# Swap by swap: a minibinder for a ribonuclease P protein

The target is the ribonuclease P protein component from Myxococcota.

Target sequence: MSKEARLRQRAEYLAVQSDGTKLHGRHVLAIARKRPAPDLVGRLGITVTKKVGNAVVRNRIRRLLREWLRTNGWVPTGWDMVLVAKDSAARQLHPSDFAPDLTKILRHLS

Starting binder: QEEELEDEGFDIEIVAEGDESPESRERFARFALRIARAYAKFREAGGEEDDEAFFKFIDKLLEEEQ

A model of the two together, with the target as the first chain:
């Protein structure tokens, strides 16, 4: 492998690595990135694989996450955030069950 | 506006409020879809729930798409 090919691969890798902030939670994880301007409204995506549960369960997870954010603090301005539900999210019944995860995630973006 | 892609093994919901251009909405939808697909592939390939392993998986997946 030529020196130029190795440098090109490293530059491409660094560009991919800077594509977002990755955040851990117990029941969800988050991938977020800054919007082009810091005053743009925060945007939310939520994804749940079918391995997590049936349609009723998946719909509940998405509703609980959305409800908590609307009530307790939305995605910060200037950010796009995508939440990925983990299997344990299927056992959570109230929006507050996600509070430890979401509070930590939002604090890192503020 | 919510979007569901059940044939790919996941649900996805996109909540974007305000006056956004169609191009801006499409770029966010593509970002969210790339993450959803990556996680579904990670779990289908037998990946355990390991956030660090998934983050490495998604980094490699994004490299292949460039």
């Amino acid at each position: 492998m030529s020196k130029e090919a190795r440098l090109r691969q490293r530059a491409e890798y660094l560009a991919v690595q800077s594509d977002g902030t990755k955040l851990h939670g117990r029941h969800v994880l988050a991938i977020a990135r800054k919007r082009p301007a810091p005053d743009l409204v925060g945007r939310l995506g939520i994804t749940v694989t079918k391995k997590v549960g049936n349609a009723v369960v998946r719909n509940r997870i998405r509703r609980l996450l959305r409800e908590w954010l609307r009530t307790n603090g939305w995605v910060p301005t200037g950010w796009d955030m995508v939440l990925v539900a983990k299997d344990s999210a299927a056992r959570q019944l109230h929006p507050s069950d996600f509070a430890p995860d979401l509070t930590k995630i939002l604090r890192h973006l503020s | 506006q919510e979007e569901e892609l059940e044939d790919e093994g996941f649900d996805i919901e996109i909540v974007a409020e305000g006056d956004e251009s169609p191009e801006s909405r499409e770029r966010f939808a593509r970002f969210a879809l790339r993450i959803a697909r990556a996680y579904a592939k990670f779990r289908e390939a037998g990946g355990e729930e390991d956030d660090e392993a998934f983050f490495k998986f998604i980094d490699k997946l994004l490299e292949e798409e460039q």

All structures and changes in binding described here were predicted by computation, and none was measured.

## F28W, F31I, R43Q and E49D

This candidate had lower predicted affinity than the starting binder. In the first helix, W28 reached further across the target's sheet, but I31 lost the phenylalanine's contact with target V82. Binder Q43 traded a salt bridge to target D87 for a hydrogen bond to target T49. The shorter D49 stayed near the like charge of D87 without hydrogen bonding to its backbone, plausibly a poor bargain. The starting binder remained the parent.

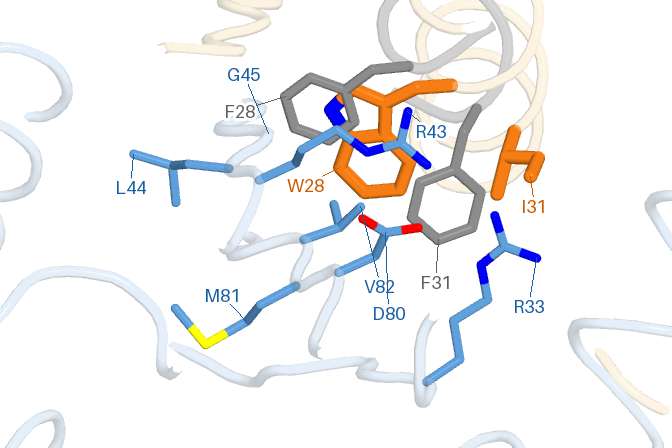
F28W and F31I near target R33, R43 and D80 to V82, with old side chains gray, new ones orange and target residues blue. Dashes in these pictures mark polar contacts in a single prediction; some don't hold up in repeat predictions, and the text doesn't count them.

## E4F and L62H

Together, these swaps were predicted to improve binding. On the first strand, E4 had lacked a steady partner, whereas F4 lay against target R62, whose flat, charged tip suits an aromatic ring. H62, in the second helix, only brushed target S18. Binder E2 and E6 also gained salt bridges to target R70 and K50, so the benefit may have been partly indirect. This candidate became the parent.

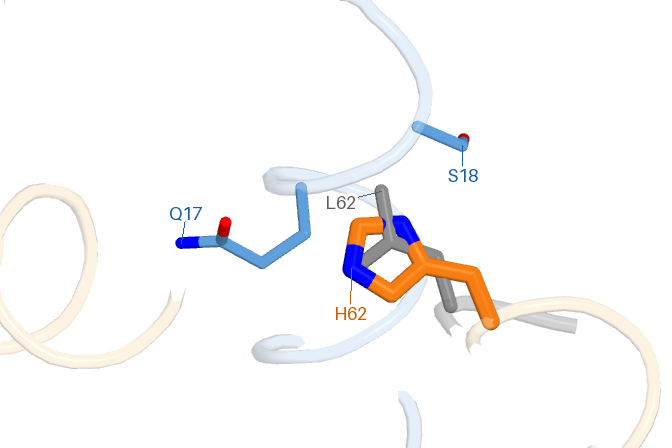
L62H beside target Q17 and S18, with the old binder laid onto the new pose.

## F28Q and F54E

Predicted affinity fell sharply with this pair. Binder Q28 hydrogen bonded to target R43 but gave up the ring's contacts with target L44 and D80. E54, in the second helix, no longer covered target L29. The binder shifted position, and its E6 lost salt bridges to target K50 and R58. Polar side chains were probably poor substitutes for rings that shielded nonpolar surface, and the parent was kept.

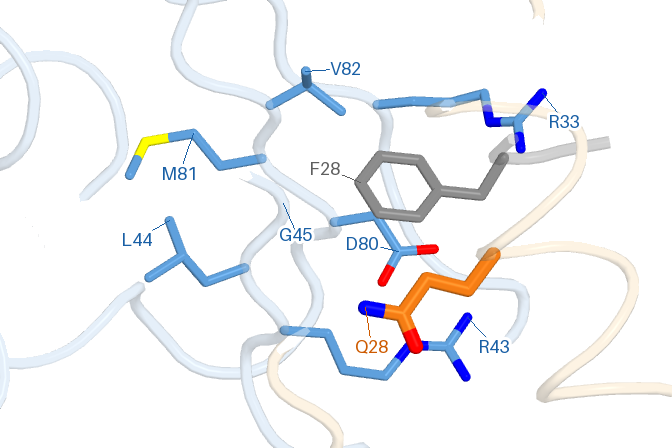
F28Q among target R33, R43 to G45 and D80 to V82.

## E2D and E17D

Shortening these glutamates was predicted to be very harmful. Binder E2 had formed salt bridges with target R66 and R70, while D2 merely grazed target R6. Loop residue 17 went from faint contact to no steady contact, and binder E6 lost its pairing with target K50. Reduced reach may have contributed, but these contacts did not clearly explain so large a drop. Neither swap was retained.

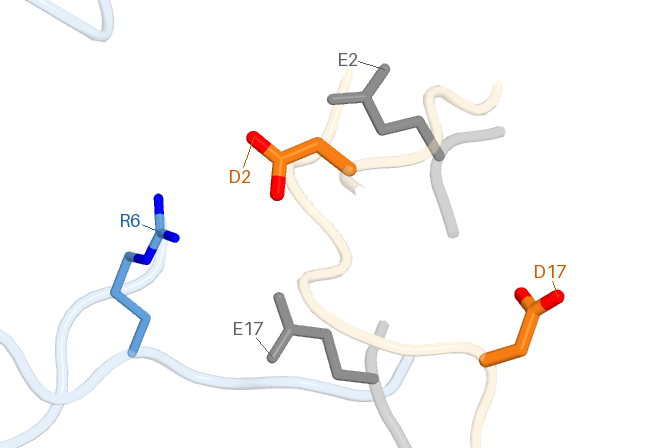
E2D and E17D with target R6, the old binder laid onto the new pose.

## D11T and H62L

This combination was predicted to impair binding. On the binder's second strand, T11 preserved the backbone hydrogen bonds to target T47 and V48 but lost the aspartate's salt bridges to target R58 and R62. Restoring binder L62 removed only a light touch on target S18. The missing negative charge seemed the likelier cause, though it was not tested alone. The parent stayed.

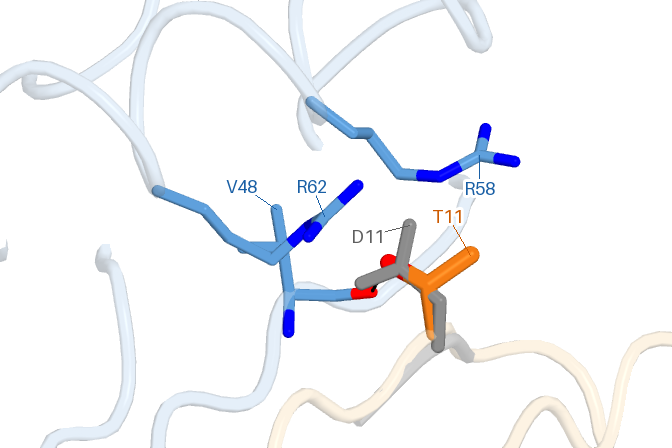
D11T next to target V48, R58 and R62.

## E49L and D51P

Predicted affinity was lower for this candidate. Loop residue L49 still rested against target K86 and D87, but could not hydrogen bond to the D87 backbone. P51, near the start of the second helix, kept contact with target H24 while losing the hydrogen bond to it, the salt bridge to K86 and the contact with L29. This patch appeared to need polar partners, and both swaps were dropped.

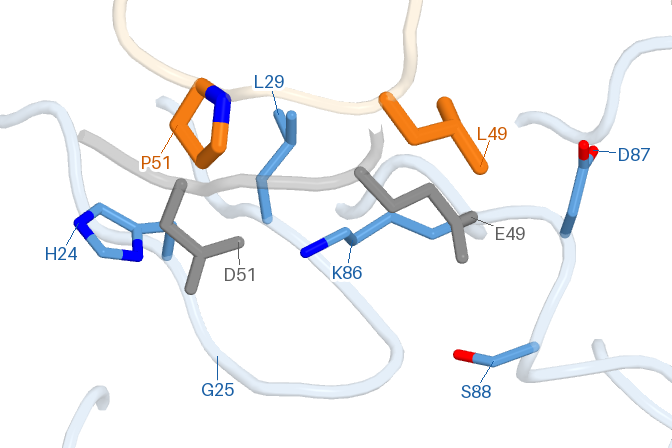
D51P and E49L with target H24, G25, L29 and K86 to S88.

## R25Y and F31E

These first-helix swaps were predicted to be harmless, with no gain either. Binder Y25 was as marginal to target R43 as the arginine had been. E31 exchanged the ring's contacts with target I31, R33, D80 and V82 for a salt bridge to R33, which may have compensated. Binder E2 also lost its bridge to target R70. The parent was unchanged.

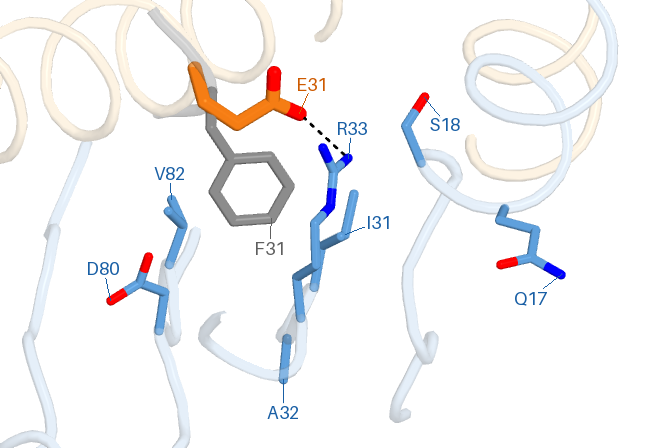
F31E near target I31, R33, D80 and V82.

## E2K, I12M, V15M and Y39W

This set was predicted to impair binding severely. No reliable bound arrangement emerged, so the new contacts were unknown. In the parent, E2 had paired with target R66 and R70, I12 had touched target T47, V15 had sat against target L44 and W74, and Y39 against target T49 and V84. Methionine favors strands less than valine or isoleucine, and tryptophan needs extra room, but no single cause could be identified. The set was discarded.

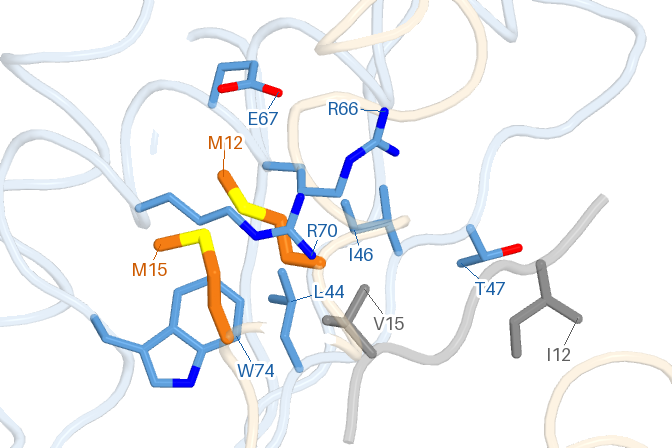
V15M and I12M near target L44, I46, T47, R66 and W74, with the variant laid onto the parent's pose.

## E6M and E44N

Predicted affinity stayed about level. First-strand M6 lost the glutamate's salt bridges to target K50 and R58, while N44 remained on the fringe of target K51. The binder also lost the bridges from E2 and the contact between F4 and target R62, although its F10 gained contact with target T49. The first strand's side-chain contacts therefore looked fairly dispensable. The parent was retained.

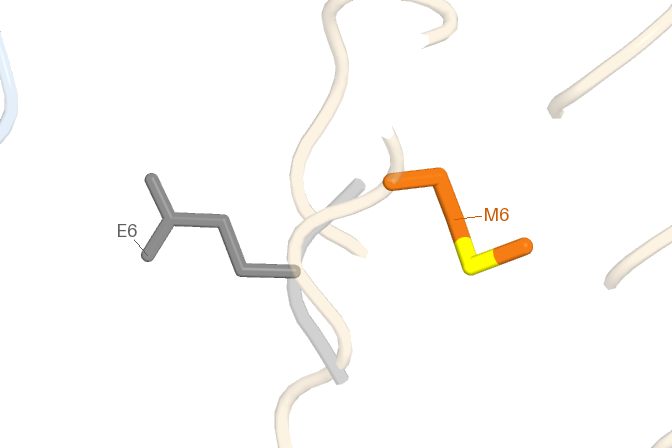
E6M, with the old binder laid onto the new pose and no target residue close enough to draw.

## D11E, E17P, R30F and A36G

As a group, these swaps were predicted to be helpful. Binder E11 kept the backbone bonds and the salt bridges to target R58 and R62, and its longer side chain also lay against target V48. P17 settled against target V41 and R43, and may have stiffened its loop. In the first helix, F30 had no steady partner and G36 loosened contact with target T47. Positions 11 and 17 offered the readiest explanation, but neither was isolated. All the swaps were carried forward in the new parent.

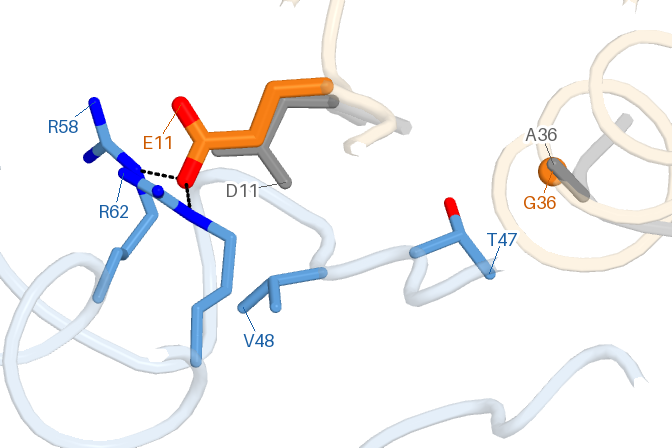
D11E and A36G with target T47, V48, R58 and R62.

## E13W, E20D, G36S and E49Y

This candidate was predicted to impair binding. Second-strand W13 kept its backbone bond to target I46 and lay against target V48, R58 and R62, but lost the salt bridges to R62 and R66. Neighboring binder E11 lost its bridge to R62 too, and Y49 let go of target K86 and D87. D20 preserved the bridges to target R35 and R43, and S36 added a hydrogen bond to target T47, apparently too little to offset the losses. The parent stood.

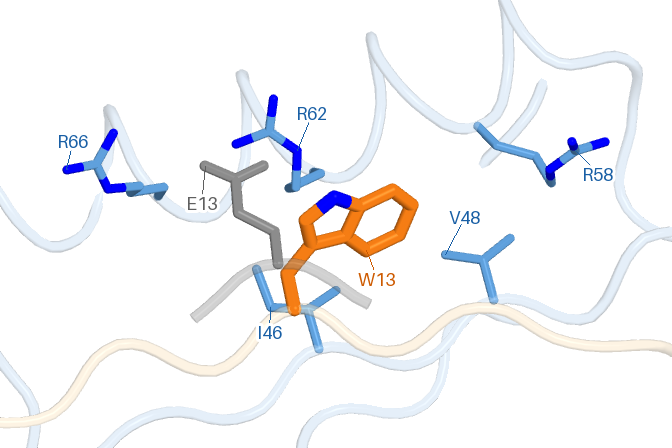
E13W among target I46, V48, R58, R62 and R66.

## R43V and D51Y

Predicted affinity was much lower with these swaps. Binder V43 could not maintain the salt bridge to target D87. Y51 still touched target H24, L29 and K86, but lost the hydrogen bonds to H24 and the G25 backbone, along with the bridge to K86. As with proline, contact alone seemed unable to replace the aspartate's polar bonds. The pair was rejected.

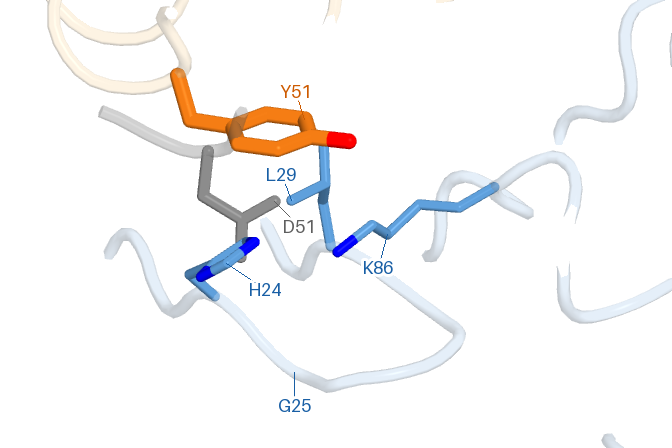
D51Y beside target H24, G25, L29 and K86.

## A40Y and E63D

The prediction for this pair was essentially neutral. Despite its bulk, first-helix Y40 only skimmed target T49, as alanine had. Binder position 63 had no steady partner with either acid. Both sites seemed peripheral, and the parent was kept.

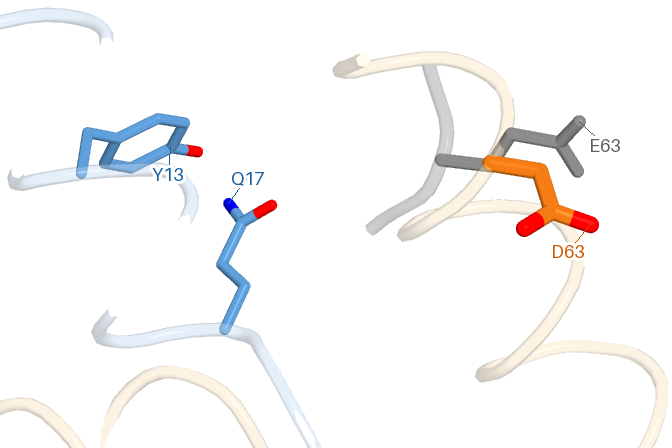
E63D with target Y13 and Q17.

## D7A and R43Q

These swaps were predicted to be harmless. Binder A7 gave up only a faint contact with target K50. Q43 replaced the salt bridge to target D87 with hydrogen bonds to target T49, D87 and K51, the last involving backbone. A neutral polar side chain apparently served as well as arginine here, but without a gain the parent stayed.

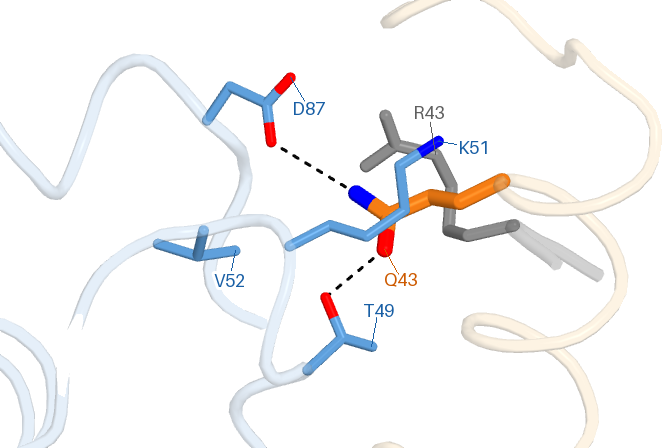
R43Q near target T49, K51, V52 and D87.

## G9R, I35T, E44M and F55Y

This set lowered predicted affinity. Binder R9 kept its backbone bond to target K50, and M44 lost only a marginal touch on target K51. T35 retained target V82 but lost target I31. Y55 hydrogen bonded to the backbones of target L23 and A30, yet lost close packing with L23, H24 and I31. Nearby, binder D51 lost its bonds to target H24 and G25. Added hydroxyls probably suited this largely nonpolar patch poorly, and nothing was carried forward.

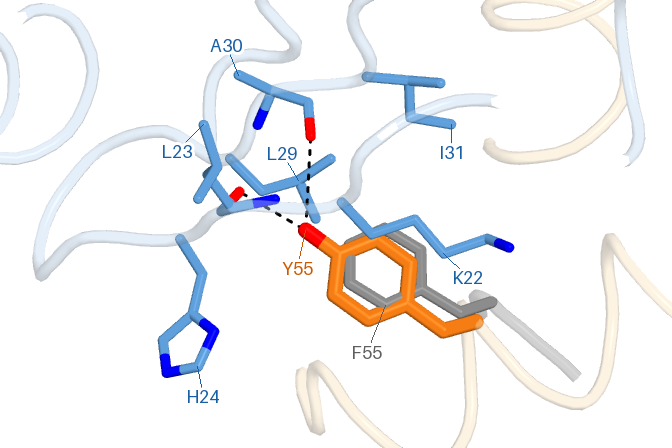
F55Y among target K22 to H24 and L29 to I31.

## E2R, R43V, E44G and E49Q

Predicted binding hardly changed. Binder R2 lay against target R66 despite their like charges, giving up the bridges to R66 and R70. V43 lost the bridge to target D87, and G44 left target K51. Q49 still touched D87, perhaps offsetting its lost hydrogen bond by removing repulsion. That R43V was tolerated here pointed toward D51Y in the earlier steep drop, although the accompanying swaps differed. The parent remained.

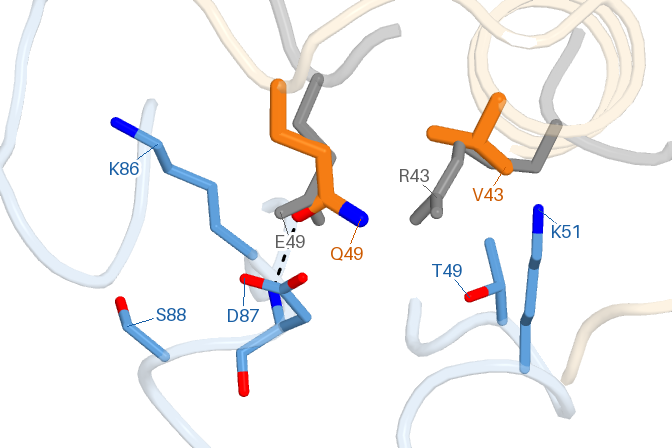
E49Q and R43V with target T49, K51 and K86 to S88.

## E2S and E11V

This pair was predicted to be harmful. Binder S2 lost the bridges to target R66 and R70. V11 kept its backbone bond to target V48 but lost the one to T47, as well as the bridges to R58 and R62. Since even charge reversal at binder position 2 had been tolerated, position 11 was the stronger suspect. Neither swap was kept.

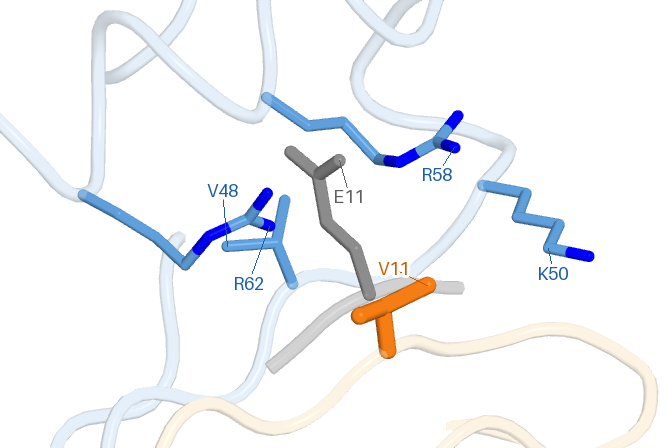
E11V near target V48, K50, R58 and R62.

## The final design and what this target wants

The best design carried E4F, D11E, E17P, R30F, A36G and L62H. It had higher predicted affinity than the starting binder and a confidently modelled interface.

Final binder: QEEFLEDEGFEIEIVAPGDESPESRERFAFFALRIGRAYAKFREAGGEEDDEAFFKFIDKLHEEEQ

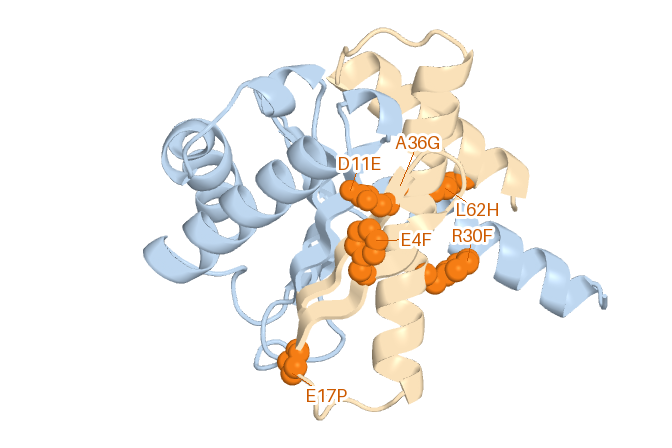
The final complex, with the target pale blue, the binder pale orange and side chains that differ from the start as orange spheres.

The predictions favored a binder that extended the target's sheet, with binder residues 11, 13 and 15 pairing with the backbones of target V48, I46 and L44. Acids at binder 11 and 13 complemented target R58, R62 and R66, while V15 fitted against target L44 and W74. Every candidate that removed the charge at 11 or 13 fared worse.

On the face of the sheet, the predictions favored keeping binder F28, I35, Y39, F54 and F55 over target L44, V82, I31, V84 and L29. At its edge, they favored the short, acidic binder D51 beside target H24, G25 and K86. Binder 49 did best as glutamate or glutamine, while positions 2, 6, 31, 40, 43 and 44 each tolerated a different chemistry in at least one candidate.

Because swaps always came in groups, these preferences are inferences. They argue against making the nonpolar contacts at binder 28, 35, 54 and 55 more polar, and against trading the charges at 11, 13 and 51 for uncharged side chains, even ones that still touch the target.